Engineer: The target is recombinase A from bacteria, possibly a single domain of it.
Target sequence: MNNTMRAHLRLKTGLDFSETPPQRDRTRKGLGLSLSELTGRLTELSGQGSHANLTLACDLVFDAQREGETAAWITGKESSFYPPDAAERGIDLSALAVVRCPDRRDHARVADRLARSGAFGLLIVDLGAKGDVSPPLQSHLAGLARMHHMAVVFLTEKADDAPSLGSLVSLRGRTSSRREETGRFICSFKAVKDKRRAPGWVLEGMYHGTPGLC
The starting minibinder has 73 residues.
Starting binder: FGENDKLFVELNYDPKSGDRAVTFGAVDKEGEITSETVPYEDNEEMVEILAEGAKKYPDISIGKLLASFVSLD

Folding the sequences together gives this model.
Amino acid sequence: MNNTMRAHLRLKTGLDFSETPPQRDRTRKGLGLSLSELTGRLTELSGQGSHANLTLACDLVFDAQREGETAAWITGKESSFYPPDAAERGIDLSALAVVRCPDRRDHARVADRLARSGAFGLLIVDLGAKGDVSPPLQSHLAGLARMHHMAVVFLTEKADDAPSLGSLVSLRGRTSSRREETGRFICSFKAVKDKRRAPGWVLEGMYHGTPGLC
Amino acid sequence: FGENDKLFVELNYDPKSGDRAVTFGAVDKEGEITSETVPYEDNEEMVEILAEGAKKYPDISIGKLLASFVSLD
């Protein structure tokens, strides 16, 4: 049997993916962490407990799609990308490339493959609490980020004093969230490492709706 | 599916053969998910289709890209 026959499977879904839904109001404001600040670098968003990693990652995906860039989201079994939450943030789910990797060693490998294409302006790599990226792969991803003018963003769950993924992470932000009132949250980002300017700067914003993004 | 449903697609990248599938789903206005999975054989081929297809066909959805590859019409 030749290679052209092996990948073809018949699909019966009844779903029509042919058109993007009408755009909702895309003037929603986030913390102010723009995609352009992350372009060409490796960024780590880290937190523990009530963190805002998924919320900020969704803000970045929204920015990417608004600017005409394609985003990919690589996640594991235990991390909780949840389509309804992302849709409420205004993300066009039909335009988001989502890859789920049960084995935590596959995240960086998939990210490398997607990065090599140059098709993505943003890669979200959700490593969770236990994921890691080898120094050689970090070096390669940093080079691809520069070459393709793309943002590569790792999501990690770790204590504030835990080390960054590695020396090639050029921005690391601590994320947090807290409930202010029913249906409202304050999300925060503090730069704890930044190779482009002095660390310690803080962004904060109010968000509505979905606790599951925390 | 309702007219306002939000369509999504997910590639389950699993070297183990039993879990290799594309999930096609919809989120309704209440936030409820309906989905179906379609198995595939080659992890590396599906990742390449995603990467190169997003580059070649920026005007079609990711769901349409993957659906057209995993089915024969």
Where does the binder sit?

Analyst: On a patch of the target made of the strand residues A97 to C101, the loop L93 to L96 just before them, and helices that include P83, P84, R109, R113 and L114. The binder's strand 1 runs beside target V98 and R100, with backbone hydrogen bonds from L11 and Y13, and its E10 forms a salt bridge with target R100. Its helix 2 places I62 against target A95 and A97, and E44 on helix 1 pairs with target R109 and R113. All of this is modelled, structures and binding effects alike, so experiments could disagree.

Engineer: First mutant: N12F/K16R, with N12 on strand 1 and K16 in the loop after it. Is the N12F/K16R variant a stronger binder?

Analyst: No, it's predicted to be a much weaker binder, so the start remains the running best. N12 only grazes target R100, and K16 has no steady contact. With both mutations, the model no longer settles on a reliable placement, so there are no new contacts to interpret. Large, greasy phenylalanine may suit position 12 poorly, but that is a guess, and the pair can't be separated here.

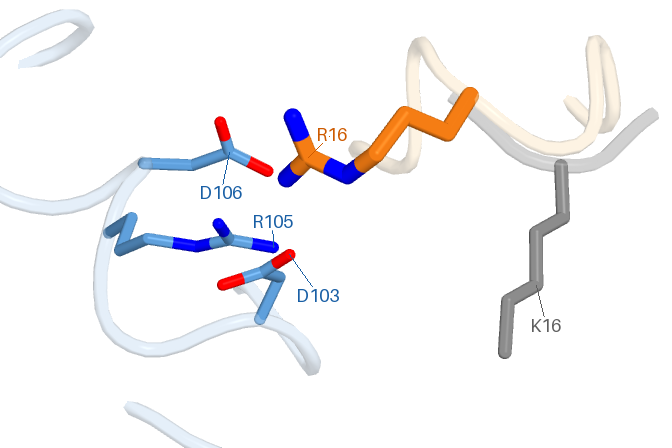
Close-up of K16R, with the old side chain in gray, the new one in orange and target residues D103, R105 and D106 in blue. These views use one predicted model apiece and draw its polar contacts as dashes; the text goes by what most predictions agree on, which may be fewer bonds.

Engineer: Next, D42N/K64R. D42 is in a loop and K64 is on helix 2. Does D42N/K64R give this binder better affinity for the target than the running best has?

Analyst: No, much poorer affinity is predicted, and neither mutation is kept. D42 has no steady contact with the target, and K64 only brushes target F17. The mutant has no trustworthy modelled placement either. K64R keeps the positive charge and D42N removes a negative one, but the contacts don't explain so large a drop.

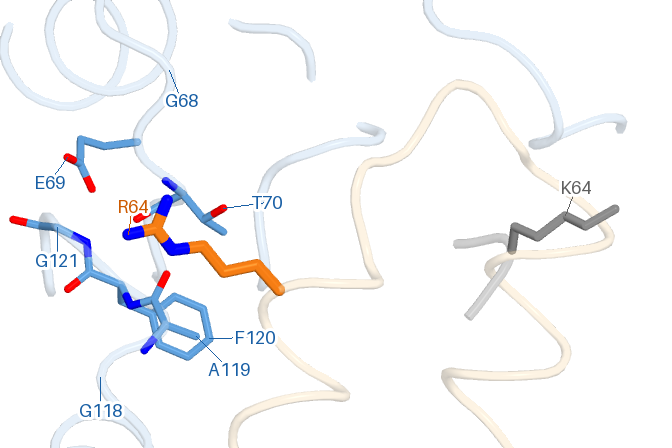
Close-up of K64R, with target residues including T70, A119 and F120.

Engineer: Statement: K29A/G63L would impair recognition of the target. True? K29 is in a loop, G63 on helix 2.

Analyst: Not true; recognition is predicted to improve plainly, and this mutant becomes the running best. Neither new side chain has a steady contact with the target. Instead, the whole pose shifts. The binder's D59 and S61 gain hydrogen bonds to the backbone of target S94, while E44 loses its salt bridges with target R109 and R113, and V47 leaves R113. The new bonds at S94 may outweigh those losses, but which mutation causes the shift is unknown.

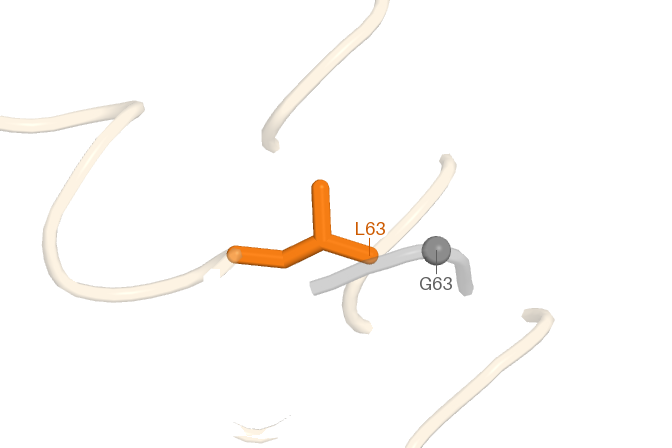
Close-up of G63L, where no target residue is near enough to be drawn.

Engineer: On that new background, D59S/L72N, both in loops. So if I introduce D59S/L72N, does binding go down?

Analyst: Yes, it's expected to drop, and the running best stays as it is. S59 keeps the hydrogen bond to S94, which comes from the binder's backbone and so doesn't need the aspartate side chain. L72 lightly touched target R113, and N72 has no steady contact. Elsewhere, Y13 gains a hydrogen bond to R113, and F69 moves from target F120 to R113. Swapping greasy leucine for polar asparagine may cost something, but the mixed contacts don't settle it.

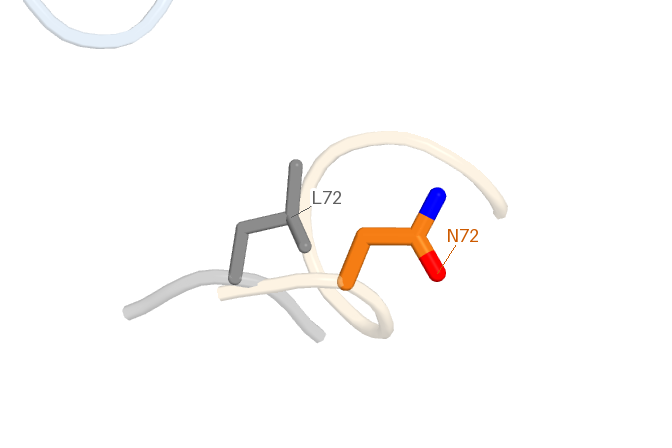
Close-up of L72N, where no target residue is near enough to be drawn.

Engineer: Now L11V/L66V, one on strand 1 and one on helix 2. Is the L11V/L66V variant a stronger binder?

Analyst: No, it's predicted to be a far weaker binder, so both leucines stay. V11 keeps the backbone hydrogen bonds with target V98 and R100 but loses the side-chain contact with V99. At position 66, leucine sat firmly against target A97, and valine just skims it. Both changes shorten a greasy side chain, which probably leaves less surface buried. The share of each is unclear.

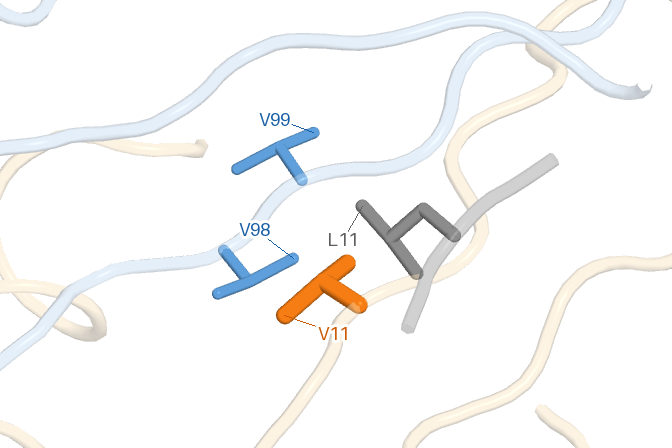
Close-up of L11V, with target residues V98 and V99.

Engineer: Then I62E/L65N, both on helix 2. Does I62E/L65N give this binder better affinity for the target than the running best has?

Analyst: No, the prediction is much poorer affinity, and the mutant is dropped. In the running best, I62 lies against target S94, A95, L96 and A97, while L65 covers A119 and F120. The model finds no dependable placement for the mutant. A charged glutamate and a polar asparagine probably suit these mostly greasy surroundings badly, though the two effects aren't separated.

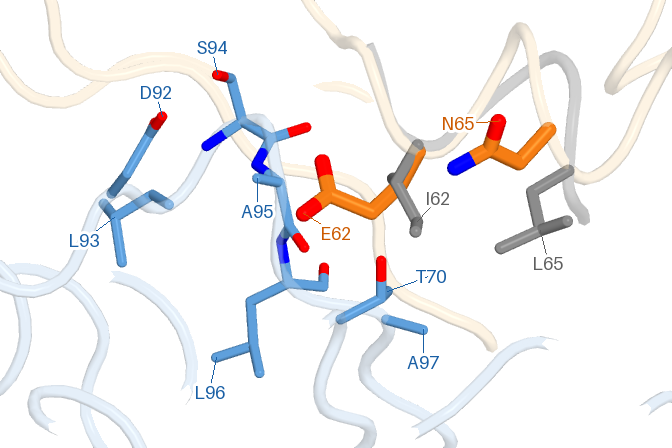
Close-up of I62E and L65N, with target residues including S94, A95, L96 and A97.

Engineer: A gentler change at 62, then: G31L/I62V, with G31 on strand 3. Statement: G31L/I62V would impair recognition of the target. True?

Analyst: True, recognition is predicted to be impaired, and the running best is unchanged. V62 keeps its backbone hydrogen bond with target S94 and its contacts with A95, L96 and A97, but its side chain no longer rests on S94. G31 had only slight contact with target Y82 and P84, whereas L31 lies against E88. F69 also loses F120. A greasy leucine beside a charged glutamate is a modest match, which may contribute, but the blame can't be assigned to one mutation.

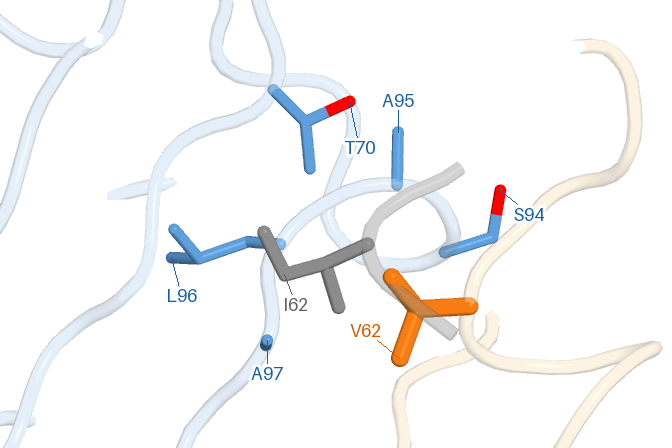
Close-up of I62V, with target residues T70, S94, A95, L96 and A97.

Engineer: V9I/P15V next, on strand 1 and in the loop after it. So if I introduce V9I/P15V, does binding go down?

Analyst: No, it's predicted to hold about steady, which isn't enough to replace the running best. I9 grazes target L96 and V98 just as V9 did. P15 sat against target D106, and V15 makes only light contact with D106 and R109. Further away, V70 gains contact with target L114 while F69 loses S117 and F120. These gains and losses may roughly cancel.

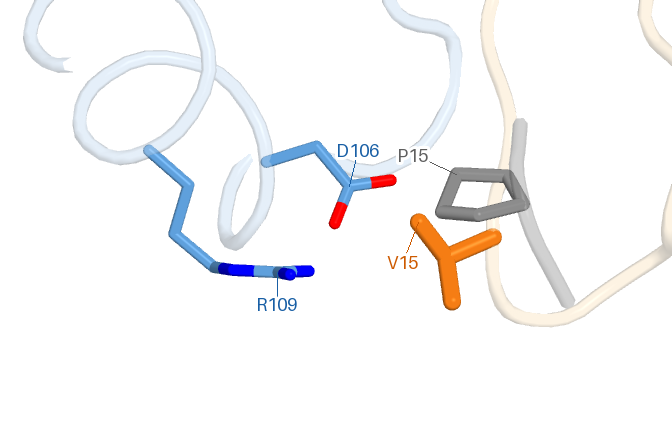
Close-up of P15V, with target residues D106 and R109.

Engineer: What about Y13W/L65V, on strand 1 and helix 2? Is the Y13W/L65V variant a stronger binder?

Analyst: No, it's predicted to bind about as well, so the running best stays. W13 keeps both the backbone hydrogen bond with target R100 and the contact with V110. V65 still reaches F120 but gives up A119, and F69 loses F120. Tryptophan, like tyrosine, is a large aromatic, which may be why position 13 accepts it.

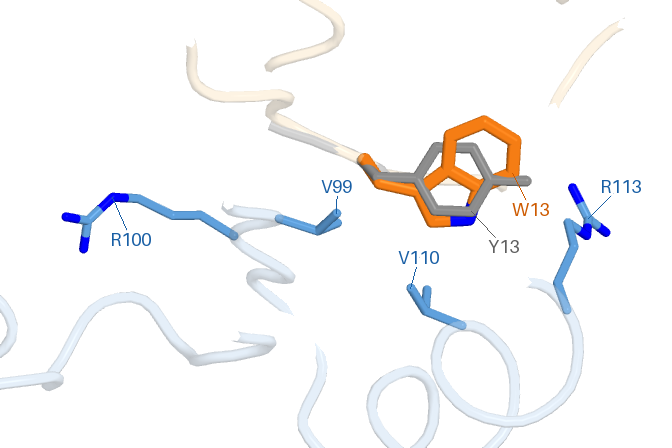
Close-up of Y13W, with target residues V99, R100, V110 and R113.

Engineer: Back to strand 1 with L11K/N12M. Does L11K/N12M give this binder better affinity for the target than the running best has?

Analyst: No, much poorer affinity is predicted, and neither mutation is carried forward. L11 normally has its side chain against target V99 and its backbone bonded to V98 and R100, while N12 only skims R100. The mutant gets no reliable placement. A charged lysine is an unlikely partner for greasy V99, so L11K is a reasonable suspect, but M12 changed too.

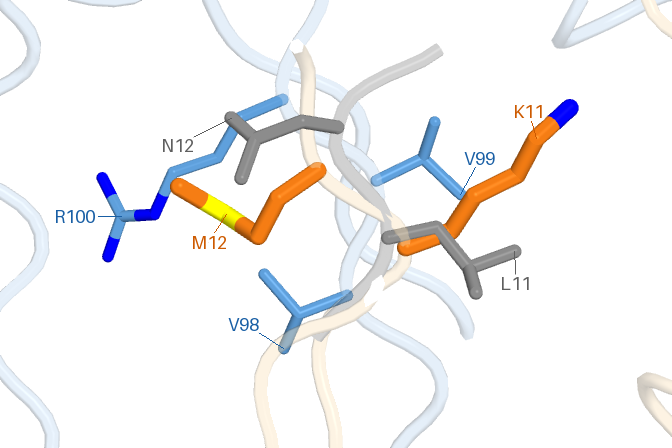
Close-up of L11K and N12M, with target residues V98, V99 and R100.

Engineer: K16R returns, this time with E41K, another loop position. Statement: K16R/E41K would impair recognition of the target. True?

Analyst: Not true; recognition is predicted to improve plainly, and this mutant, which also retains K29A and G63L, is the new running best. K16 had no steady contact. R16 lies against target D103 and R105 and forms salt bridges with D103 and D106, although it also sits near the like charge of R105. K41 touches nothing steadily, as E41 did. Opposite charges at position 16 may help, but E41K could share the credit.

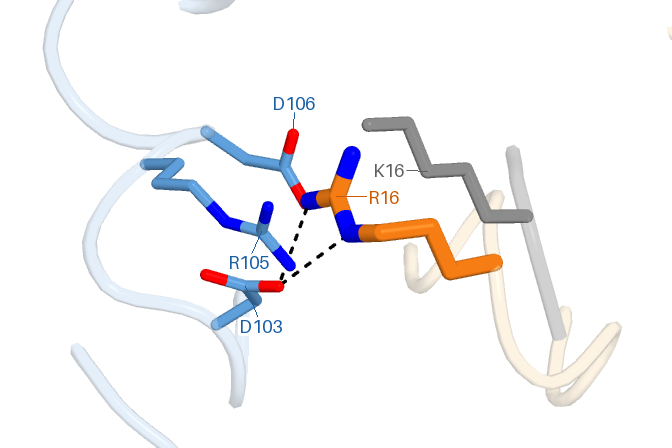
Close-up of K16R, with target residues D103, R105 and D106.

Engineer: On that background, S68E/F69H, side by side on helix 2. So if I introduce S68E/F69H, does binding go down?

Analyst: No, it's predicted to stay about level, and the running best is kept. Neither S68 nor E68 has a steady contact with the target. F69 rested against target S117, and H69 only grazes it, while Y13 gains contact with D106. The small change suggests that F69 contributes little here.

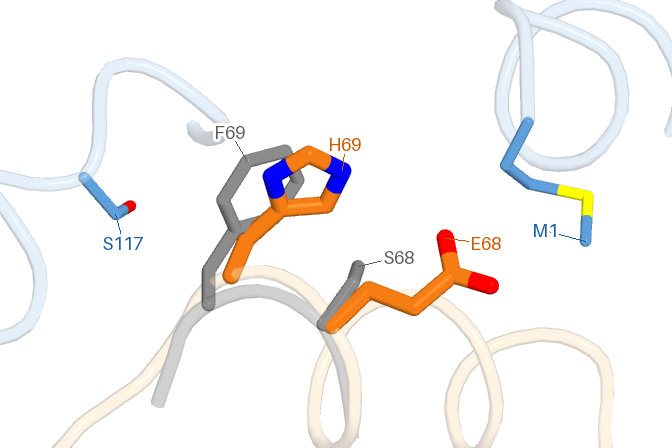
Close-up of F69H and S68E, with target residues M1 and S117.

Engineer: Two larger side chains on helix 2: L65F/L66F. Is the L65F/L66F variant a stronger binder?

Analyst: No, it's predicted to be a weaker binder, so the leucines remain. The listed contacts are the same: position 65 meets target T70, A119 and F120, and position 66 meets A97. They therefore don't explain the loss. Phenylalanine is bulkier than leucine, so crowding is possible, but that is only an inference.

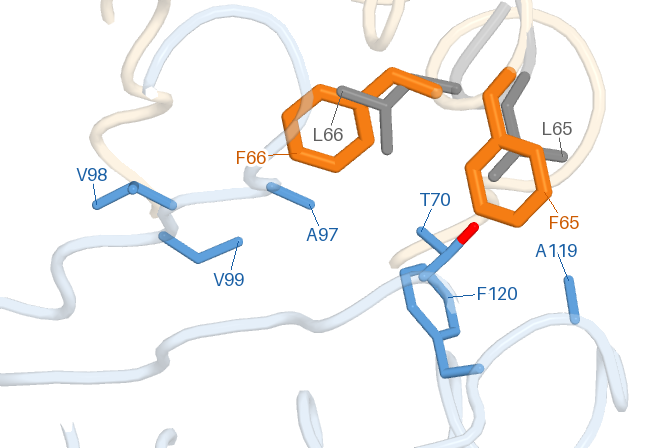
Close-up of L65F and L66F, with target residues including T70, A97, A119 and F120.

Engineer: Does F8Y/R16Q, on strand 1 and in the loop after it, give this binder better affinity for the target than the running best has?

Analyst: No, about equal affinity is predicted, and the running best stays. Y8 holds the same contacts with target P83 and L93 as F8. Q16 loses both salt bridges and only skims D103 and R105. Glutamine has no charge to pair with the aspartates, so those salt bridges may add little, unless F8Y hides a cost.

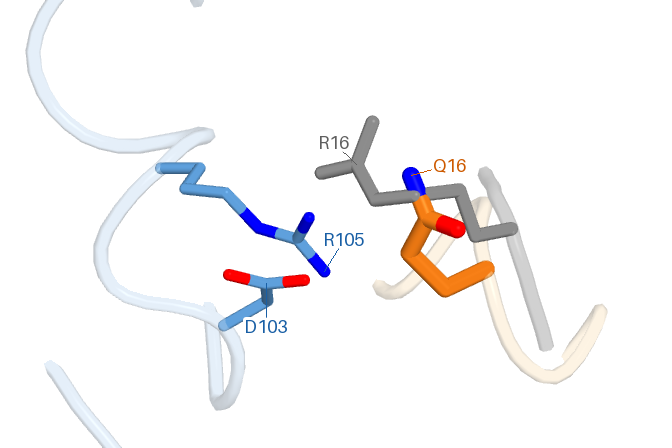
Close-up of R16Q, with target residues D103 and R105.

Engineer: Statement: R16K/D42N, both in loops, would impair recognition of the target. True?

Analyst: Not true; recognition is predicted to stay steady, and nothing replaces the running best. K16 keeps the salt bridge with target D103 but loses the one with D106 and its contact with R105's side chain. D42 and N42 both lack steady contacts. Lysine carries the same positive charge as arginine, which may be enough. It also leaves open how much of the earlier gain came from E41K.

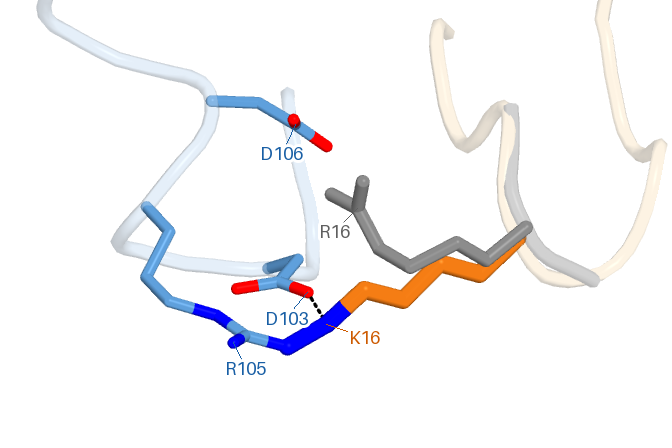
Close-up of R16K, with target residues D103, R105 and D106.

Engineer: Last one, R16Q/L66A. So if I introduce R16Q/L66A, does binding go down?

Analyst: Yes, it's predicted to drop sharply, so the mutant is rejected. Q16 has no steady contact, and A66 no longer reaches target A97. I60 also leaves S94, and D73 loses its backbone hydrogen bond to R113. R16Q held steady alongside F8Y, so the small alanine at 66 is the likelier cause, though not a proven one.

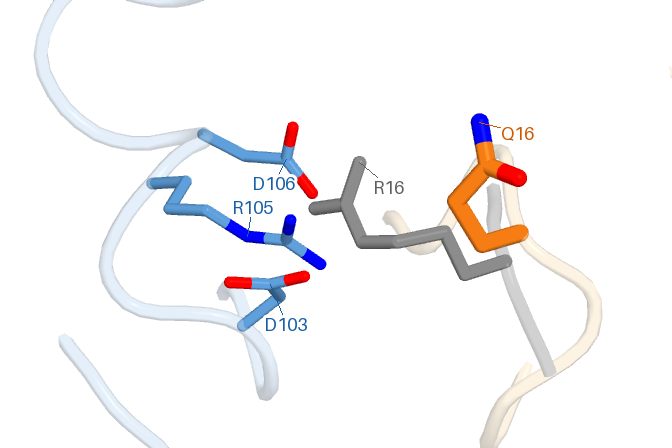
Close-up of R16Q, with target residues D103, R105 and D106.

Engineer: Which design comes out on top?

Analyst: The K16R/E41K mutant built on K29A/G63L, so four mutations in all. It is predicted to bind far more strongly than the start.
Final binder: FGENDKLFVELNYDPRSGDRAVTFGAVDAEGEITSETVPYKDNEEMVEILAEGAKKYPDISILKLLASFVSLD

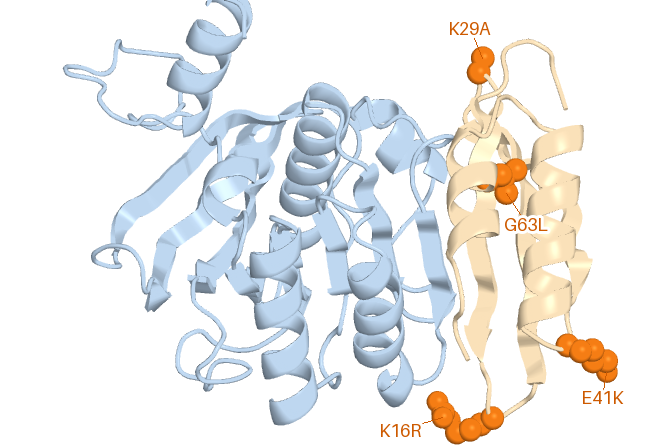
The whole final complex, with the target in pale blue, the binder in pale orange and the side chains that differ from the start as orange spheres.

Engineer: So what does this target want from a binder?

Analyst: The predictions favor a strand laid along target V98 and R100, with a leucine at binder position 11 facing V99. Valine and lysine there both came with large predicted losses, though always beside a second mutation. They also favor greasy, mid-sized side chains on helix 2. Leucine at 66 has the most support, since valine, alanine and phenylalanine all came with predicted losses. Isoleucine at 62 looks best, with glutamate and valine both in weaker mutants. Position 65 seems to allow valine, but asparagine and phenylalanine appeared only in mutants predicted to be weaker.

Engineer: And the polar parts?

Analyst: Hydrogen bonds to the backbone of target S94 are worth keeping, as they accompany the first predicted gain. Near target D103 and D106, a positive side chain at position 16 makes sense, but glutamine also held steady once, so it isn't clearly essential. E10's salt bridge with target R100 is present from start to finish but never tested. Position 13 accepts tyrosine or tryptophan. The main things to avoid are charge at 11 or 62, and trimming 66.